Mutating a minibinder against a GIY-YIG domain-containing protein

The target was a GIY-YIG domain-containing protein from the TACK group.

Target sequence: MPYYVYIIQCEGNSFYTGYTRNLNSRMRLHLNGKGARYTKMHRPEKVVYTEELGSIAEAMKREKQIKRLTHCQKLRLAKSQTRLKQHSRKAKIYRDPAQM

Starting minibinder: SEAEEYEEEVLDEFVDALNDLADAYRDGGMTMDEVVNELISFFLSAGARSEDDIREFLSNAYNFIYYIERGDDKHADYIEYLVRNVQELIRKNQ

Structure prediction before any mutation:
């Protein structure tokens, strides 16, 4: 069963990092104001990073690593994934199976 | 199946709650007792009735917070134990 770590860009150019089992449903909760305390207080704007992990222990450790990054480092992480998604988009269209 | 969808939905909600409660504790927004009360409330609402199951869950919930307080990676073990407690409860009640 995969787990996901994610970064949401929030108003005021701030970031929220969390983990979840179901990325699409969790993102909908955040964007509808029903997510974490932070994203209820700081309006979420978009998901800027996602990463699949094989266990909750791995996801928790990765979340901890990401939370310790500086703002600049989180920006670099998010931008590197945007570049990769642009290459993947040229190759094929994919759907996230967890959304089903 | 409807049973598998229910299990997945409950486990999704529980894992998200664990993540949120850990953040709330670390931020000073909730006390240890408040976090544990939220967790046990979830477990009871999911249908927990067995005294042994409730005792085990409570022990895991207190250890979850204890290791968060210490900054100890063992807290991940207690996340896994709590998830297993809920999963086993759902399957037992089916």
């Amino acid at each position: 069963m995969p787990y996901y770590v994610y970064i949401i860009q929030c108003e005021g150019n701030s970031f929220y990092t969390g983990y979840t089992r179901n990325l699409n449903s969790r993102m909908r909760l955040h964007l509808n104001g029903k997510g974490a305390r932070y994203t209820k207080m700081h309006r979420p704007e978009k998901v800027v990073y996602t990463e699949e992990l094989g266990s909750i222990a791995e996801a928790m450790k990765r979340e901890k690593q990401i939370k310790r990054l500086t703002h600049c480092q989180k920006l670099r992480l998010a931008k590197s994934q945007t570049r990769l998604k642009q290459h993947s988009r040229k190759a094929k269209i994919y759907r996230d199976p967890a959304q089903m | 199946s409807e049973a598998e969808e229910y299990e997945e939905e409950v486990l999704d909600e529980f894992v998200d709650a664990l993540n949120d409660l850990a953040d709330a504790y670390r931020d000073g927004g909730m006390t240890m007792d408040e976090v544990v009360n939220e967790l046990i409330s979830f477990f009871l609402s999911a249908g927990a009735r067995s005294e042994d199951d409730i005792r085990e869950f409570l022990s895991n919930a207190y250890n979850f917070i204890y290791y968060i307080e210490r900054g100890d990676d063992k807290h991940a073990d207690y996340i896994e134990y709590l998830v297993r407690n809920v999963q086993e409860l759902i399957r037992k009640n089916q």

All structures and binding effects described here came from computation, and none was measured.

1. The first trial was N19A, in helix 1 of the binder. The asparagine lay against target G18 and Y19, and hydrogen-bonded to the backbone of Y19 and to target E63. The mutation was predicted to be neutral, so the starting design remained the template, the best design so far and the one on which the next mutation was made. Alanine kept only the contact with Y19. The hydrogen bonds apparently brought little net gain, perhaps because an amide must give up its bonds to water to form them.

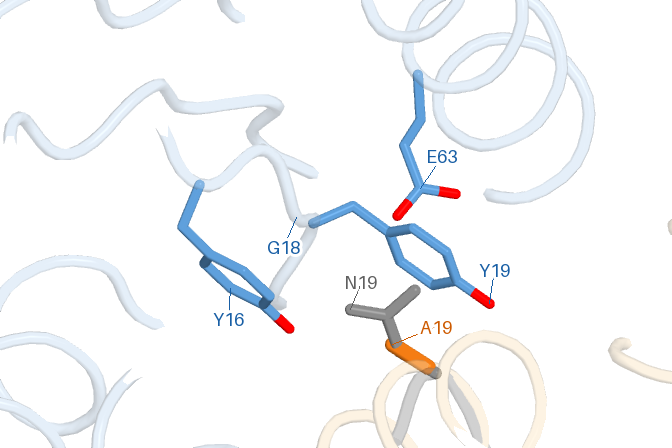
Binder mutation N19A, with the old side chain in gray, the new one in orange, and target Y16, G18, Y19 and E63 in blue. Each close-up shows one of several predicted models, with close polar atoms joined by dashes; the discussion ignores those that don't recur across predictions.

2. N19L put a branched hydrocarbon in place of the same amide, next to target G18, Y19 and E63. This variant was predicted to bind more weakly and was set aside. It could not be placed reliably on the target, so there were no new contacts to interpret. Since alanine had lost the hydrogen bonds without penalty, the bulk or shape of leucine was the likelier problem.

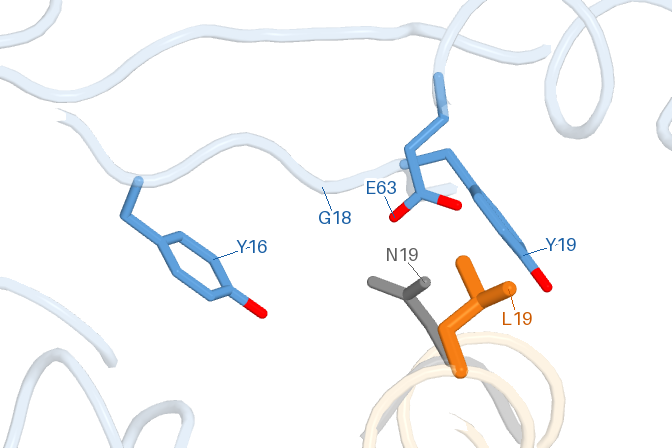
N19L overlaid on the template's pose, with target Y16, G18, Y19 and E63.

3. D16E lengthened an acidic side chain in binder helix 1. The aspartate hydrogen-bonded to target T20 and rested against target R26, with which it formed a salt bridge. Predicted affinity decreased, and the template kept D16. No dependable binding arrangement emerged for the variant. With the charge unchanged, the result suggested that the shorter reach of aspartate suited the spacing of T20 and R26.

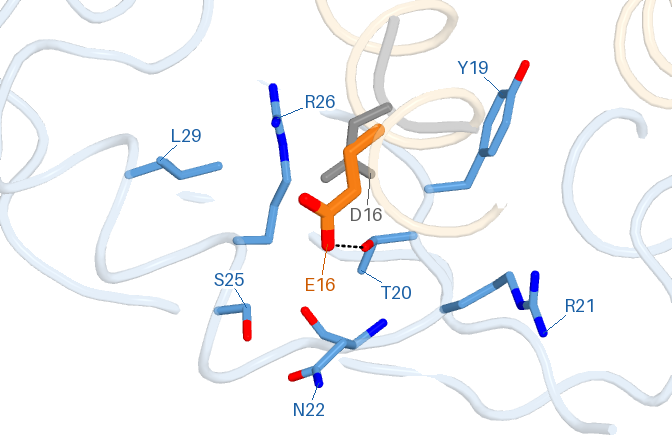
D16E among nearby target residues, including T20, R21, N22 and R26.

4. N19M replaced the binder asparagine that met target G18, Y19 and E63 with a long, flexible side chain. The calculation disfavored it, and the template was unchanged. As with leucine, the position of the binder was uncertain. An unbranched chain did not solve the problem, which pointed to limited room for large nonpolar groups against this target strand.

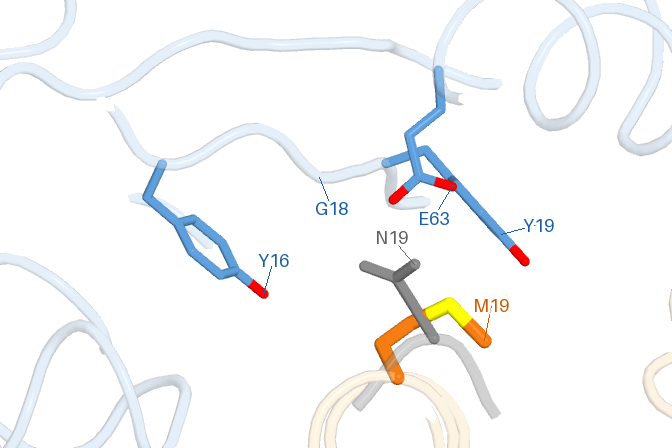
N19M beside target Y16, G18, Y19 and E63.

5. Y25F removed the hydroxyl from a tyrosine in binder helix 1 that had no consistent contact with the target. The variant was predicted to bind more tightly and became the template. F25 made no lasting contact either, but binder F64 and I68 now lay against target M60, and binder I79 reached target Y19. The effect was presumably indirect. A less polar ring may have changed how the binder's helices settled together, bringing other nonpolar side chains up to the target.

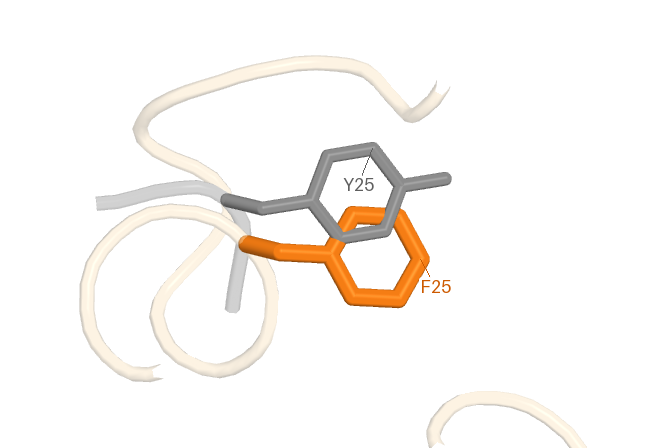
Y25F in the binder, with no target residue close enough to be drawn.

6. D73E, made on the Y25F template, extended an aspartate in binder helix 4 that only grazed target K64 in that design. Predicted affinity decreased sharply, so D73 stayed. The modelled complex was too uncertain to read, and so light a contact did not explain so large a loss. Aspartate often stabilizes the first turn of a helix, and glutamate may have served that local role less well.

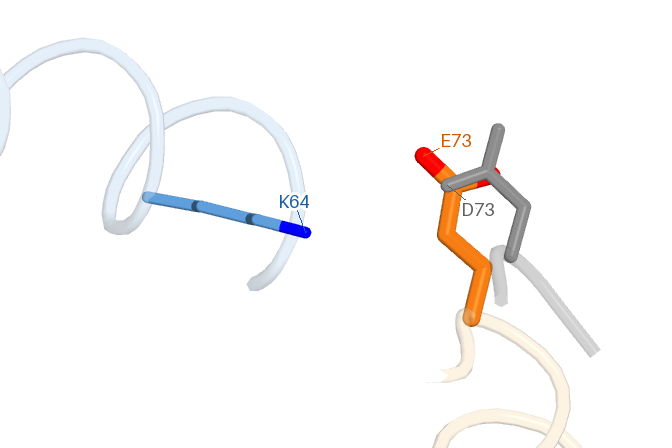
D73E shown with target K64.

7. D23V exchanged a carboxylate in binder helix 1 for a small, branched, nonpolar group. The aspartate hydrogen-bonded to target Y16 and formed a salt bridge with target K67, while also sitting near the like charge of target E63. The mutation was predicted to be strongly deleterious and was dropped. It gave no trustworthy placement on the target. Valine could make neither polar interaction, and that loss probably outweighed any relief from repulsion by E63.

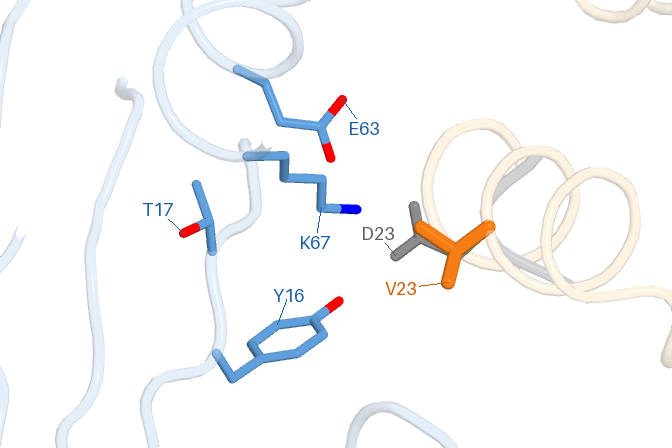
D23V overlaid on the template's pose, with target Y16, T17, E63 and K67.

8. D23E kept the negative charge that faced target Y16, E63 and K67, but added a methylene group. By the score it was far inferior to the template, which retained D23. Again the binding geometry was unresolved. Read alongside the valine result, this suggested that the site needed a carboxylate at a particular distance from the helix. A longer one might have overshot Y16 and K67 or come too near E63.

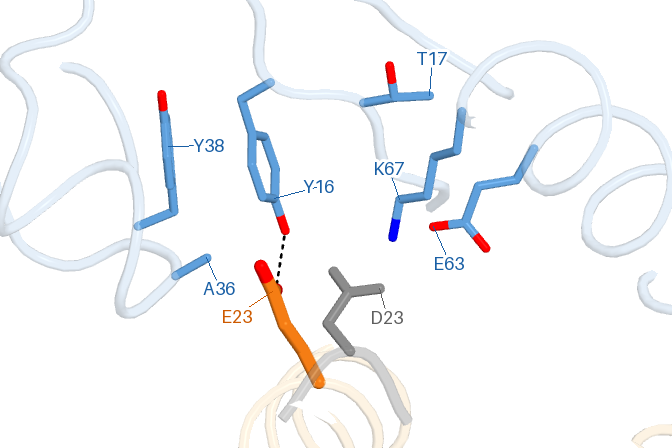
D23E with surrounding target residues, including Y16, E63 and K67.

9. D52R reversed a charge in binder helix 3, at a position with no persistent target contact. Predicted affinity increased, and the template became Y25F+D52R. The arginine found no steady partner on the target. Elsewhere, binder A76 gained contact with target K61, while the salt bridge between binder D16 and target R26 was lost. These shifts did not clearly account for the gain. One possibility was that arginine eased charge repulsion within this very acidic binder.

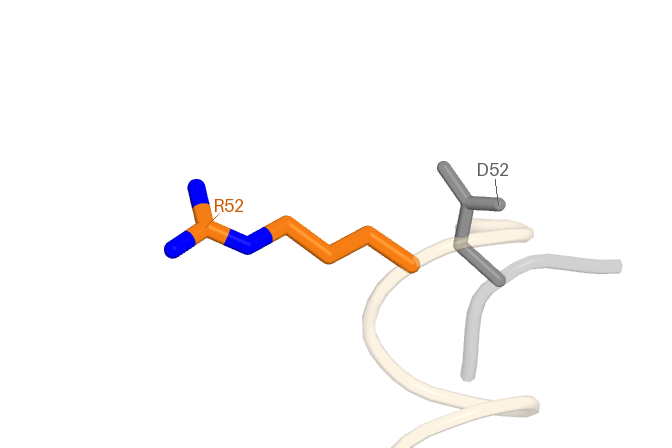
D52R in the binder, with no target residue near enough to show.

10. L11E introduced an acid into binder helix 1 where leucine had leaned against target R21. The variant was predicted to bind far more weakly and was not carried forward. No reliable complex was obtained. Glutamate beside arginine might look attractive, but binder E8 and D12 already offered R21 acidic partners. Leucine probably supplied a nonpolar surface for the arginine to lie on, whereas another carboxylate would have crowded like charges together.

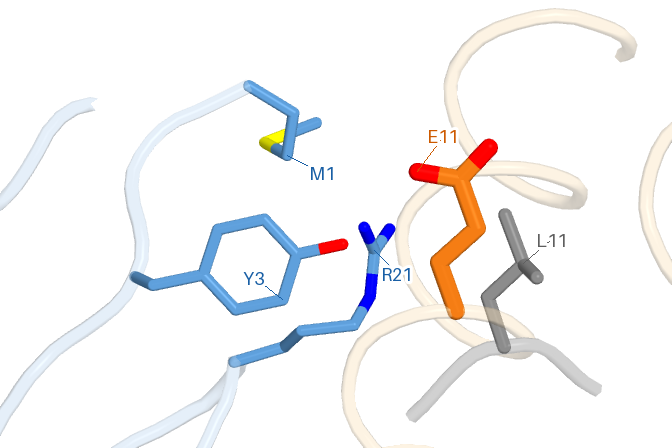
L11E overlaid on the template's pose, with target M1, Y3 and R21.

11. L11F swapped the same leucine, the one touching target R21, for an aromatic residue. The calculation strongly disfavored this, and L11 was retained. The variant had no well-defined position on the target. Hydrophobicity alone therefore seemed insufficient, and the larger, rigid ring may not have fitted the space that leucine occupied.

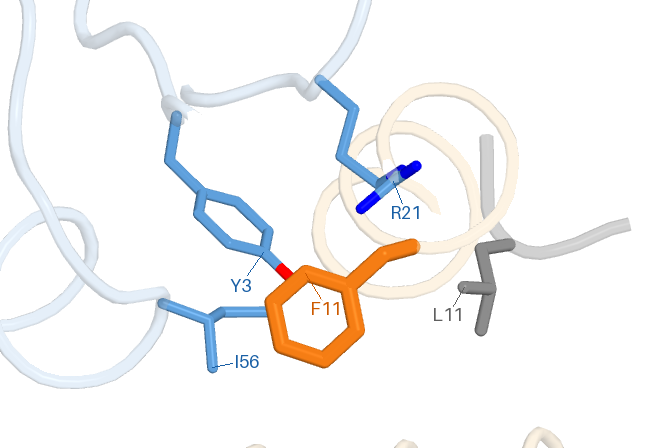
L11F overlaid on the template's pose, with target Y3, R21 and I56.

12. N19D turned the binder's amide into an acid of nearly the same shape. In the current template, N19 hydrogen-bonded to target Y16 and sat against target Y19. There was a large decrease in predicted affinity, and the asparagine stayed. D19 still touched Y19 and hydrogen-bonded to its backbone, but it brought a negative charge close to target E63. Binder D20 gained contact with target A36, while binder R26 lost its salt bridge to target E63 and binder F64 and I68 came away from target M60. Repulsion from E63 was the likely cause, consistent with the tolerance for small, uncharged alanine.

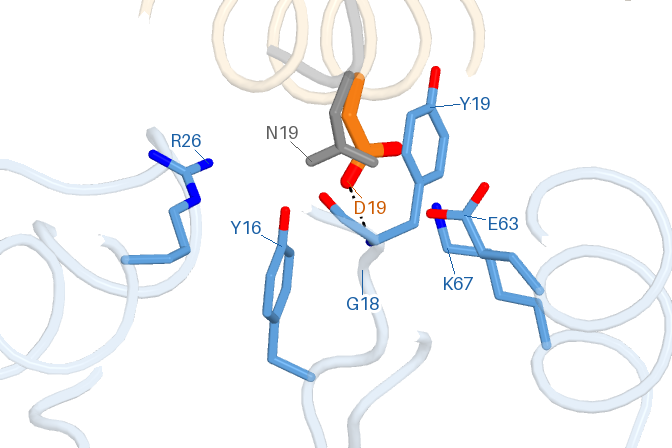
N19D with target Y16, G18, Y19, R26, E63 and K67.

13. I79G removed a side chain from binder helix 4 that had nestled against target Y19, I56 and M60. The variant was predicted to bind far more tightly, making Y25F+D52R+I79G the template. Glycine only brushed I56 and M60. Binder L18 now met target M60, binder D73 met target K61, and binder D16 regained its salt bridge with target R26. In exchange, binder V15 lost contact with target I56, as did binder I68 with target M60. Glycine usually costs both helix stability and buried surface, so the gain suggested that isoleucine had acted as a wedge, and that removing it let the rest of the interface seat better.

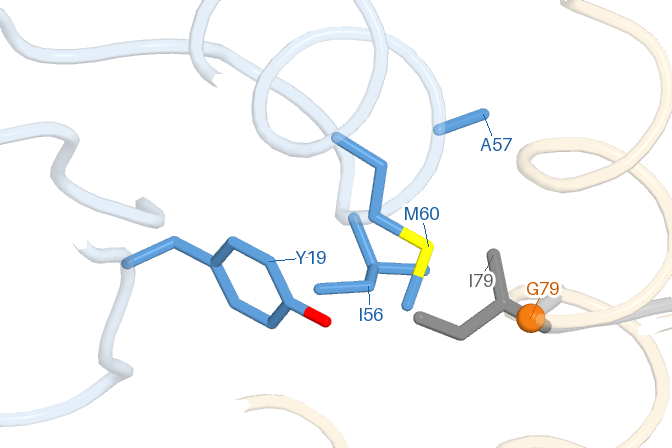
I79G facing target Y19, I56, A57 and M60.

14. E80R reversed the charge of the next residue in binder helix 4, a glutamate that lay against target I56 and A57. It was predicted to be highly deleterious, and the template kept E80. The variant could not be positioned with any certainty. Although E80 had no salt bridge to lose, I56 and A57 sat at the start of a target helix, where exposed backbone amides tend to favor negative charge. Arginine may have been unsuitable there in both charge and size.

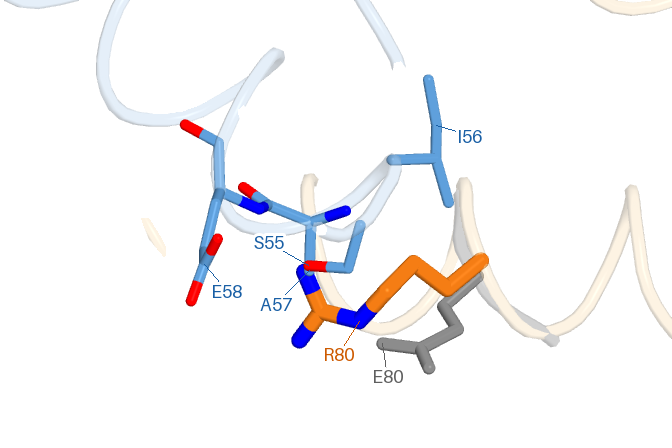
E80R overlaid on the template's pose, with target S55, I56, A57 and E58.

15. I90V trimmed a methyl group from a residue late in binder helix 4 that had no regular contact with the target. Predicted affinity was essentially unchanged, and the mutation was not adopted. Valine also stayed clear of the target, so this conservative change probably left the binding surface undisturbed.

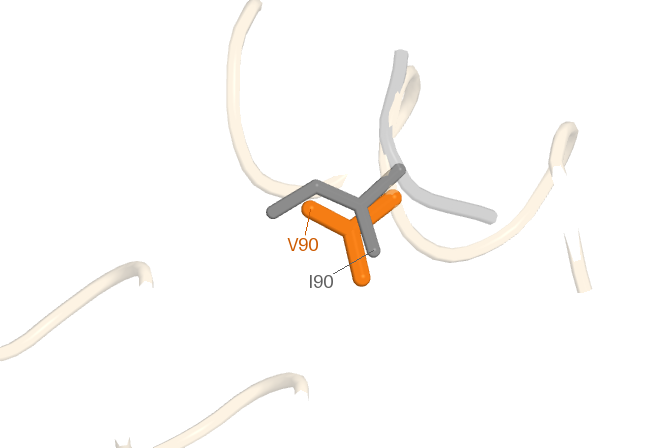
I90V in the binder, with no target residue within drawing distance.

16. H75Y enlarged a ring in binder helix 4 that rested on target M60 and K64. By the score the variant was about equal to the template, so H75 remained. Tyrosine kept the contact with M60 and hydrogen-bonded to its backbone, but no longer lay against K64. Binder N19 traded its hydrogen bond to target Y16 for one to target E63. Binder A76 gained contact with M60 as binder L18 lost it, and binder D23 no longer pressed against Y16. The gains and losses appeared to cancel.

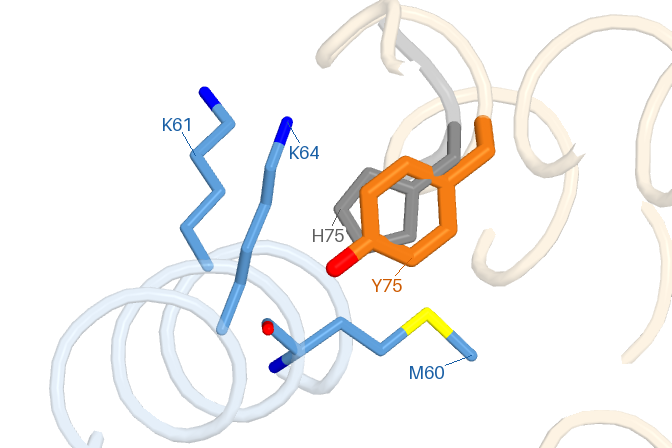
H75Y next to target M60, K61 and K64.

The best design overall was Y25F+D52R+I79G, which was predicted to bind far more tightly than the start and had a confidently modelled interface.

Final sequence: SEAEEYEEEVLDEFVDALNDLADAFRDGGMTMDEVVNELISFFLSAGARSERDIREFLSNAYNFIYYIERGDDKHADYGEYLVRNVQELIRKNQ

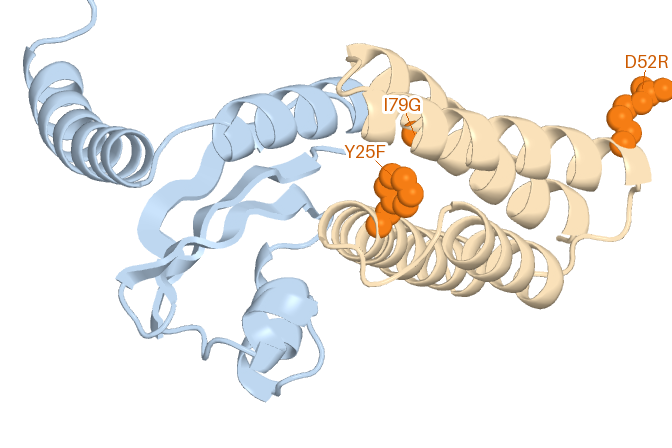
The whole final complex, with the target in pale blue, the binder in pale orange, and side chains that differ from the start as orange spheres.

Against this target, the predictions favored a binder whose helix 1 presented precisely placed acids. Binder E8 and D12 paired with target R21, binder D16 and D20 with target R26, and binder D23 with target Y16 and K67. Positions 16 and 23 preferred aspartate to the longer glutamate, and valine was also disfavored at 23. Nonpolar residues lay between the acids, with binder L11 on target R21, binder V15 near target Y3 and Y19, and binder L18 on target M60. Leucine at 11 was much preferred to an acid or an aromatic ring. Binder position 19 called for a small, uncharged residue such as asparagine or alanine, with larger nonpolar groups and negative charge to be avoided.

Binder helix 4, helped by F64, covered the target helix from I56 to K64. Here the calculation favored aspartate at binder position 73, histidine or tyrosine at 75, glycine over bulky isoleucine at 79, and glutamate over arginine at 80, while binder A76 and V83 added nonpolar contact. Away from the interface it preferred binder F25 and R52, probably for indirect reasons. Overall, the predictions favored keeping the short polar contacts intact and avoiding extra bulk where the binder's helices had to lie close to the target.